Target, large ribosomal subunit protein bL21 from Burkholderia mallei: MYAVIKTGGKQYKVAVGEKLKVEQIPADIDAEITLDQVLAVGEGESIQFGTPLVSGASVKATVVSHGRHAKVTIFKMRRRKHYQKHGGHRQNYTELRIDAINA

Starting antibody Fv, with heavy chain (HC) and light chain (LC) each numbered sequentially: VH: QVQLVQSGAEVKKPGASVKVSCKASGYDFARSVMHWVRQAPGQGLEWMGWIIPGFAIKNYAQKVQGRVTMTADTSTSTAYMDLRSLRSDDTAVYYCARKNEDGNLDVWGQGTTVTVSS VL: DIVMTQTPLSLSVTPGQPASISCKSSQSVVDKDGKNGLYWYLQKPGQPPQLLIYEGSNRFSGVPDRFSGSGSGTDFTLKISRVEAEDVGIYYCMQDLGGTLTFGQGTKVEIK

In silico complex, binder last:
């Protein structure tokens, strides 16, 4: 079983146990979160499409880590809630583990 | 200056739904956590959940799980809390509160009174 | 869930005298960075809550220095060195470790 979800303006195909990198979010490591913008749910040959969302569907995930695509990482950020202070181009990500797909 | 302005008071019957709005200004609404907290008459503060508006990522309090939906419209910088299947014990003042860059809930809306009576 | 227990629940204070409010959590509120996820709020009559103390002991901007927070782990105290008429209201402690939030029951402070 997989779900197609939308978060941060992007779409992702996910399955339970997979890890997913998204644009960094201000949620602490180990936080349990819900993503309820589910566009489709599929299993093998069967696909349930939303109109535009699959009603009642949600994905449960856990924040695993925050990372940065910067070339030098000598400055350490604390591992609690983290807001972005400046605009411009982001190279930071949050890694999520998919815990459940509720359809 | 950071400001949260909530929608007006609501009177509802049991079984109805209510949707409270919270219009934000003066900060990065899309990337900041917005909390919802309620307070029944003469009672303490009760956390209902949070949303990260630009991501539609949410965490709901277990007591209201299944009855609440938190949404946001980043184009209008407005957060919404929709509470369904209202009961008399949902009578409360509902607050939105935002987290600042340091992780503090420092700005609260003025509150929205929701009265559920038969 | 982390239960936050405040004592006392009601406090009647002569103006100019000190006040002290205890907050105890059912488990440690120290985050991964070693900071206390413990906050104090004042709710004045007819107003939303306002932040007084963050991370157990730090005064928020604009908060008078007669307010002080102390403690660590599971035991925290808010002190008001000299209570003024404007300090009347309900004081709440709150825990926040980045997941759920929980509040103490509140302590009503009155002037007698």
């Amino acid at each position: 079983m997989y779900a197609v979800i939308k978060t941060g303006g992007k779409q992702y195909k996910v399955a339970v146990g997979e890890k997913l990198k998204v644009e960094q979010i201000p949620a602490d490591i180990d936080a349990e979160i819900t993503l309820d913008q589910v566009l489709a749910v599929g299993e093998g040959e069967s696909i349930q499409f939303g109109t535009p969302l699959v009603s009642g569907a949600s994905v449960k995930a856990t924040v695993v880590s925050h990372g940065r695509h910067a070339k030098v990482t000598i400055f350490k950020m604390r591992r609690r809630k983290h807001y972005q202070k400046h605009g411009g181009h982001r190279q930071n990500y949050t890694e999520l583990r998919i815990d459940a797909i509720n359809a | 200056q950071v400001q949260l302005v909530q929608s007006g008071a609501e009177v509802k019957k049991p079984g109805a739904s209510v949707k409270v709005s919270c219009k934000a200004s003066g900060y990065d609404f899309a990337r900041s956590v917005m909390h919802w907290v309620r307070q029944a008459p003469g009672q303490g503060l009760e956390w209902m959940g949070w949303i990260i508006p630009g991501f539609a990522i949410k965490n709901y309090a277990q007591k209201v799980q299944g009855r609440v939906t938190m949404t946001a419209d980043t184009s209008t910088s407005t957060a919404y809390m929709d509470l369904r299947s209202l009961r008399s014990d949902d009578t409360a003042v509902y607050y939105c509160a935002r987290k600042n860059e340091d992780g503090n809930l420092d700005v609260w809306g003025q509150g929205t009174t929701v009265t559920v009576s038969s | 869930d982390i239960v936050m227990t405040q004592t006392p629940l009601s406090l009647s204070v002569t103006p100019g005298q000190p006040a002290s409010i205890s907050c105890k959590s059912s488990q440690s509120v120290v985050d991964k960075d070693g900071k206390n996820g413990l906050y104090w709020y004042l709710q004045k009559p007819g107003q939303p809550p306002q932040l007084l103390i963050y991370e157990g002991s730090n005064r928020f901007s604009g908060v008078p220095d007669r307010f002080s927070g102390s403690g660590s782990g599971t035991d925290f105290t808010l002190k008001i060195s000299r209570v003024e008429a404007e300090d009347v209201g309900i004081y709440y402690c709150m825990q926040d470790l980045g997941g759920t939030l929980t509040f103490g029951q509140g302590t009503k402070v009155e002037i007698k």

All structures and effects described here are computed predictions, and none has been confirmed by experiment.

## Round 1

Q: HC N100, in CDR-H3, has no stable contact with the target. What does HC N100D do?

A: The predicted effect is neutral, and the starting design remains the parent sequence. Aspartate also fails to engage the target, which probably explains why little changes.

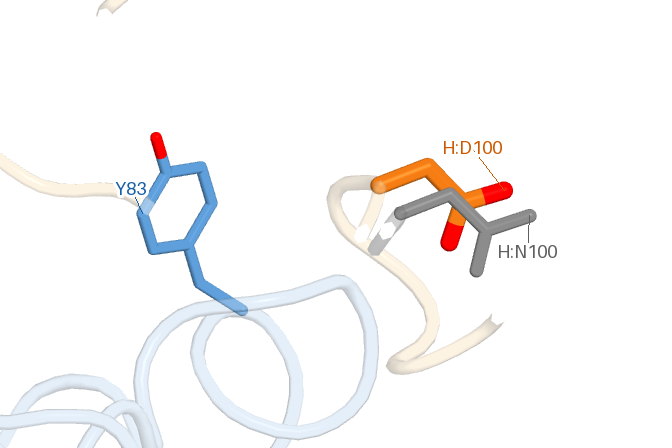
HC N100D with target Y83, showing the old side chain in gray, the new one in orange and the target in blue. Here and below, any dashes link polar atoms that lie close in one sampled model; a bond that most other predictions lack is treated as absent in the text.

## Round 2

Q: Neither LC D31 in CDR-L1 nor LC G99 in CDR-L3 holds a target contact. What follows from LC D31K with LC G99N?

A: The predicted effect is positive, and both enter the parent sequence. LC N99 rests against target A31 and hydrogen-bonds to the backbone of target E32. LC K31 makes no lasting contact, though its charge may suit this acidic region. Either substitution could be responsible.

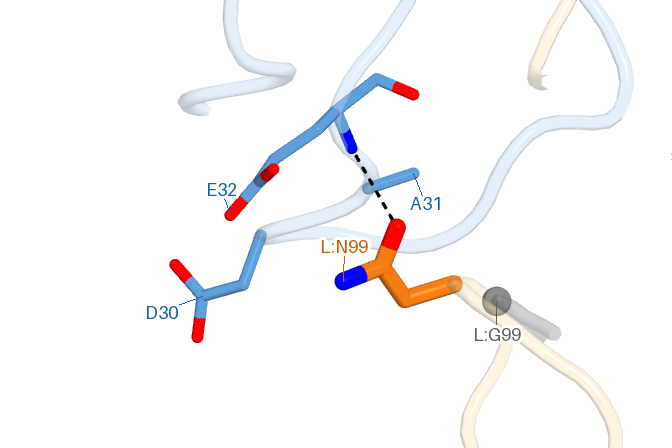
LC G99N with target D30, A31 and E32.

## Round 3

Q: HC G54 grazes target G8, LC G98 brushes target D28 and A31, and HC A30 and LC V29 have no regular target partners. How do HC A30S, HC G54L, LC V29L and LC G98N fare together?

A: Their predicted effect is strongly negative, so the parent sequence stays. The antibody cannot be placed reliably on the target, leaving no contacts to explain the result.

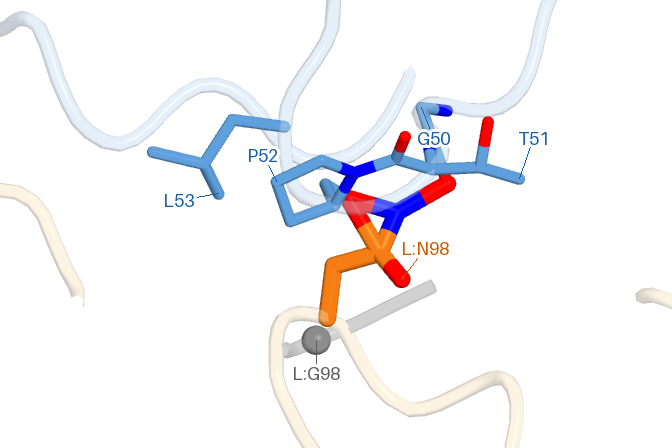
LC G98N with target G50, T51, P52 and L53, the old binder overlaid on the new pose.

## Round 4

Q: HC G54 and LC G98 still only skim the target, while HC K99 and HC D102 in CDR-H3 do not engage it. What about HC G54L, HC K99R, HC D102N and LC G98N?

A: All four are carried forward, with a positive predicted effect. LC N98 lies against target D30, and LC K31 gains a salt bridge to target D28. LC N99 leaves target A31 and E32 to hydrogen-bond with the side chain and backbone of target D28. The HC substitutions add no contacts.

A better LC fit to this acidic loop is a plausible cause, although no substitution is isolated. Round 3's loss now seems to stem from HC A30S, LC V29L or that particular combination.

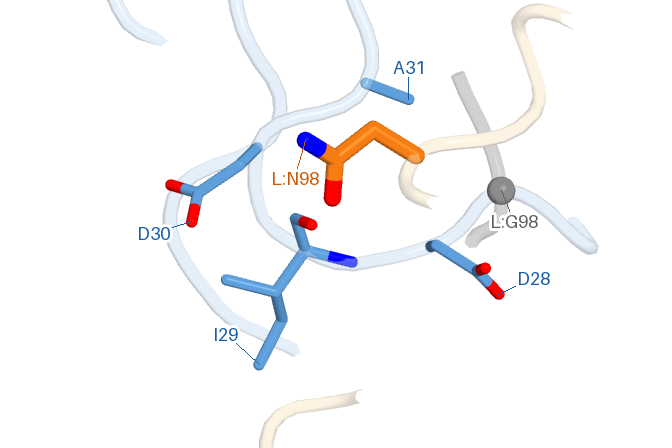
LC G98N with target D28, I29, D30 and A31.

## Round 5

Q: HC W50, in CDR-H2, sits against target I33. What happens with HC W50M?

A: The predicted effect is negative, and tryptophan stays. Methionine loses that contact, HC I52 parts from target I25, and LC contacts around target D28 rearrange. The broad indole ring probably supports the hydrophobic patch in a way that a slender, flexible side chain cannot.

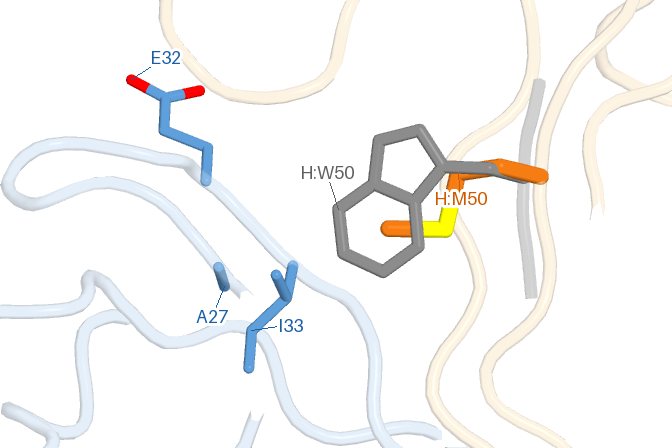
HC W50M with target A27, E32 and I33.

## Round 6

Q: HC V33 touches target P26, HC K58 pairs with target T34 and D36, and LC K31 and LC N99 both engage target D28. What comes of combining HC V33F, HC K58N, LC K31Y and LC N99Y?

A: The set has a strongly negative predicted effect and is discarded. No trustworthy arrangement of the complex emerges. Removing lysines and adding bulky rings beside acidic loops may be the problem, but no contacts are available to confirm it.

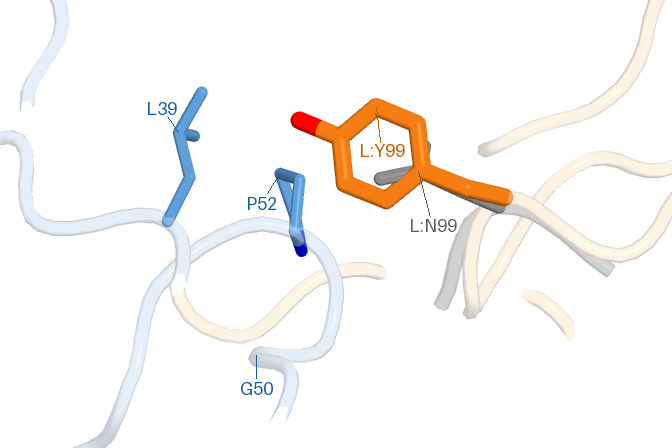
LC N99Y with target L39, G50 and P52, the old binder overlaid on the new pose.

## Round 7

Q: HC K58, in CDR-H2, shares a backbone hydrogen bond with target T34 and lies along target D36, forming a salt bridge. What does HC K58S do alone?

A: The predicted effect is strongly negative, so lysine is retained. Serine keeps the backbone bond, and both it and HC Y60 hydrogen-bond to target D36, but the packing and salt bridge disappear. LC packing against target I29 and D30 is also lost. Serine may simply be too small to fill this site.

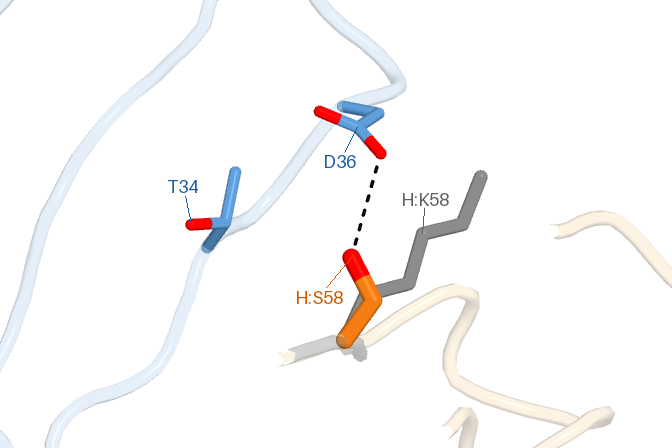
HC K58S with target T34 and D36.

## Round 8

Q: LC N98, in CDR-L3, rests on target D30. How does LC N98K compare?

A: Lysine joins the parent sequence with a positive predicted effect. It touches the same residue without forming a salt bridge, so the contacts alone do not explain the gain. Longer-range attraction to target D28 and D30 is a reasonable inference.

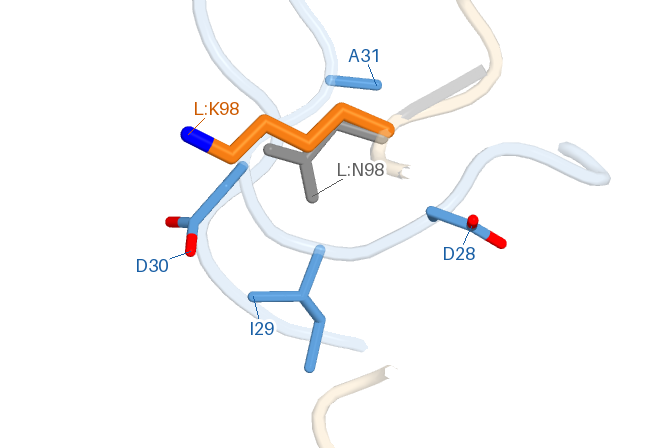
LC N98K with target D28, I29, D30 and A31.

## Round 9

Q: HC V33, in CDR-H1, meets target P26. What is the effect of HC V33I?

A: The predicted effect is slightly positive, and isoleucine is adopted. Its partner is still target P26, and the extra carbon may fit a little more snugly against the nonpolar proline ring.

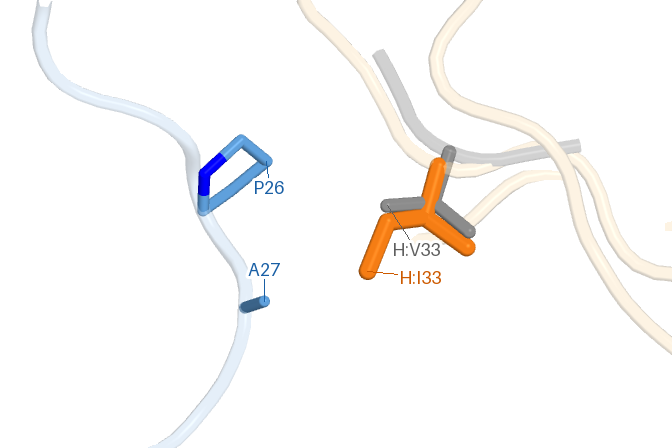
HC V33I with target P26 and A27.

## Round 10

Q: LC K98 now lies against target D30. What does LC K98N bring?

A: This reversal has a negative predicted effect, and lysine stays. Asparagine still reaches target D30, so, as in round 8, charge is the likely difference.

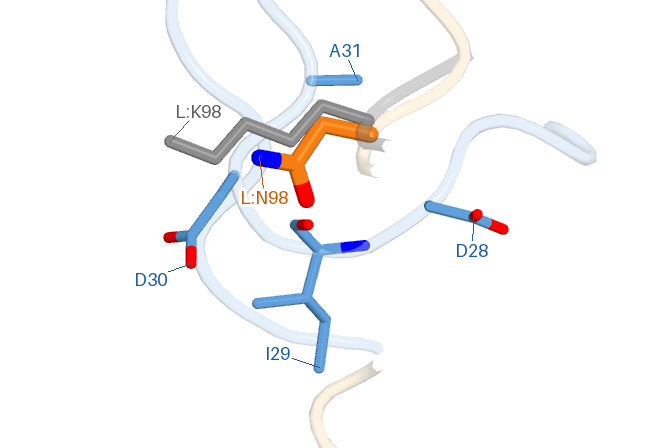
LC K98N with target D28, I29, D30 and A31.

## Round 11

Q: HC I33 contacts target P26, and LC K98 contacts target D30. How does HC I33V paired with LC K98S fare?

A: The predicted effect is strongly negative, and neither is kept. Both positions retain their partners, while LC N99 gains contact with target A31 and LC K32 loses target I29. Since valine and isoleucine differ only slightly in round 9, losing lysine's charge and reach probably accounts for more of the decline.

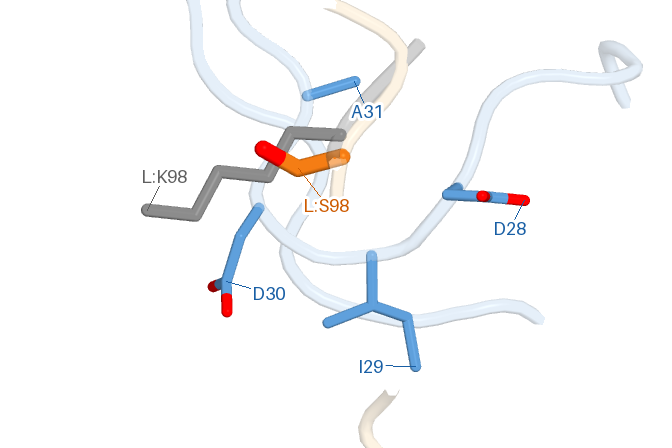
LC K98S with target D28, I29, D30 and A31.

## Round 12

Q: LC K32, in CDR-L1, leans on target I29 and forms a salt bridge with target D30. What happens when LC K32Y accompanies HC I33V, beside target P26?

A: The parent sequence stands, as the predicted effect is strongly negative. Valine still meets target P26 and tyrosine meets target I29, but the salt bridge is gone and LC hydrogen bonds to target D28 shift. The missing charge is the likeliest cause, though LC K32Y is not tested alone.

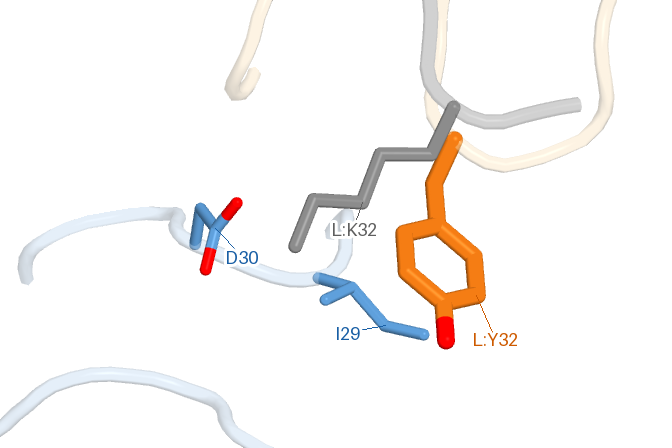
LC K32Y with target I29 and D30.

## Round 13

Q: HC K58 has its backbone bond to target T34, plus packing and a salt bridge with target D36. What does HC K58H do?

A: The predicted effect is neutral, and lysine remains. Histidine preserves the backbone bond, packs against target T34 and D36, and hydrogen-bonds to the latter. Set beside the serine result, this suggests that a sufficiently large polar side chain can do without the salt bridge.

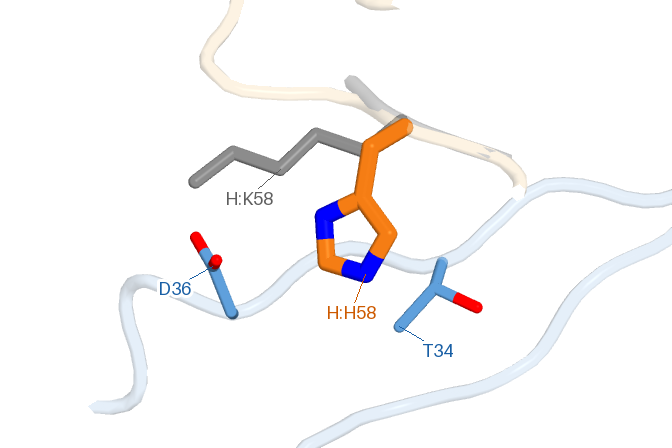
HC K58H with target T34 and D36.

## Round 14

Q: HC F55, in CDR-H2, nestles against target G8, E23 and I25, and its backbone hydrogen-bonds to target T7. What results from HC F55N?

A: With a negligible predicted effect, the parent sequence is unchanged. The backbone bond survives, but the ring's packing goes, as do the HC R31 salt bridge to target E23 and the HC A56 contact with target Q37. LC D96 no longer sits near the like-charged target D28, which may compensate, but the contacts do not fully explain the tolerance.

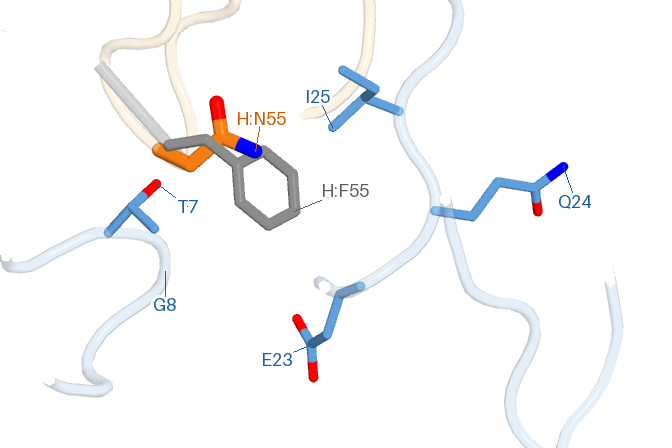
HC F55N with target T7, G8, E23, Q24 and I25.

## What the predictions favor

The best design overall: VH: QVQLVQSGAEVKKPGASVKVSCKASGYDFARSIMHWVRQAPGQGLEWMGWIIPLFAIKNYAQKVQGRVTMTADTSTSTAYMDLRSLRSDDTAVYYCARRNENGNLDVWGQGTTVTVSS VL: DIVMTQTPLSLSVTPGQPASISCKSSQSVVKKDGKNGLYWYLQKPGQPPQLLIYEGSNRFSGVPDRFSGSGSGTDFTLKISRVEAEDVGIYYCMQDLKNTLTFGQGTKVEIK

It carries HC V33I, G54L, K99R and D102N, with LC D31K, G98K and G99N. Relative to the start, their combined predicted effect is strongly positive.

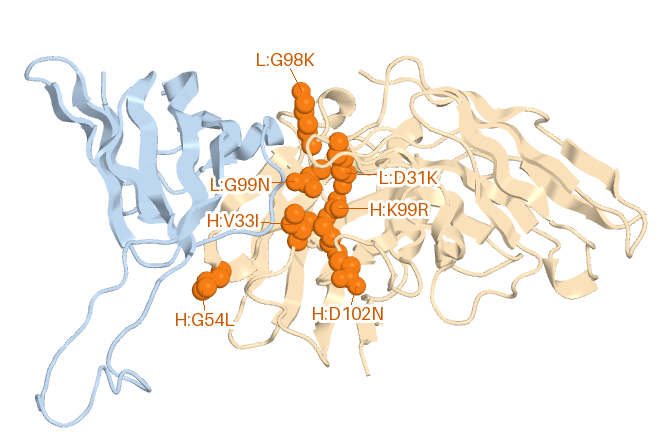
The whole final complex, with the target in pale blue, the binder in pale orange and side chains that differ from the start as orange spheres.

The predictions favor nonpolar HC side chains over target I25, P26, I33 and L35, supplied by HC I33, W50, I52 and I57. Tryptophan outperforms methionine at HC 50, and isoleucine edges out valine at HC 33. HC 58 appears to need a sizeable polar residue, lysine or histidine, against target D36. HC 55 tolerates asparagine, which keeps its backbone bond.

Facing target D28 and D30, the predictions favor lysines at LC 31, 32 and 98, alongside a hydrogen-bonding asparagine at LC 99. Of these, only LC 98 is tested in isolation. The changes to avoid are shrinking HC 58 to serine, swapping HC W50 for methionine and, on partly combined evidence, replacing those LC lysines with uncharged residues.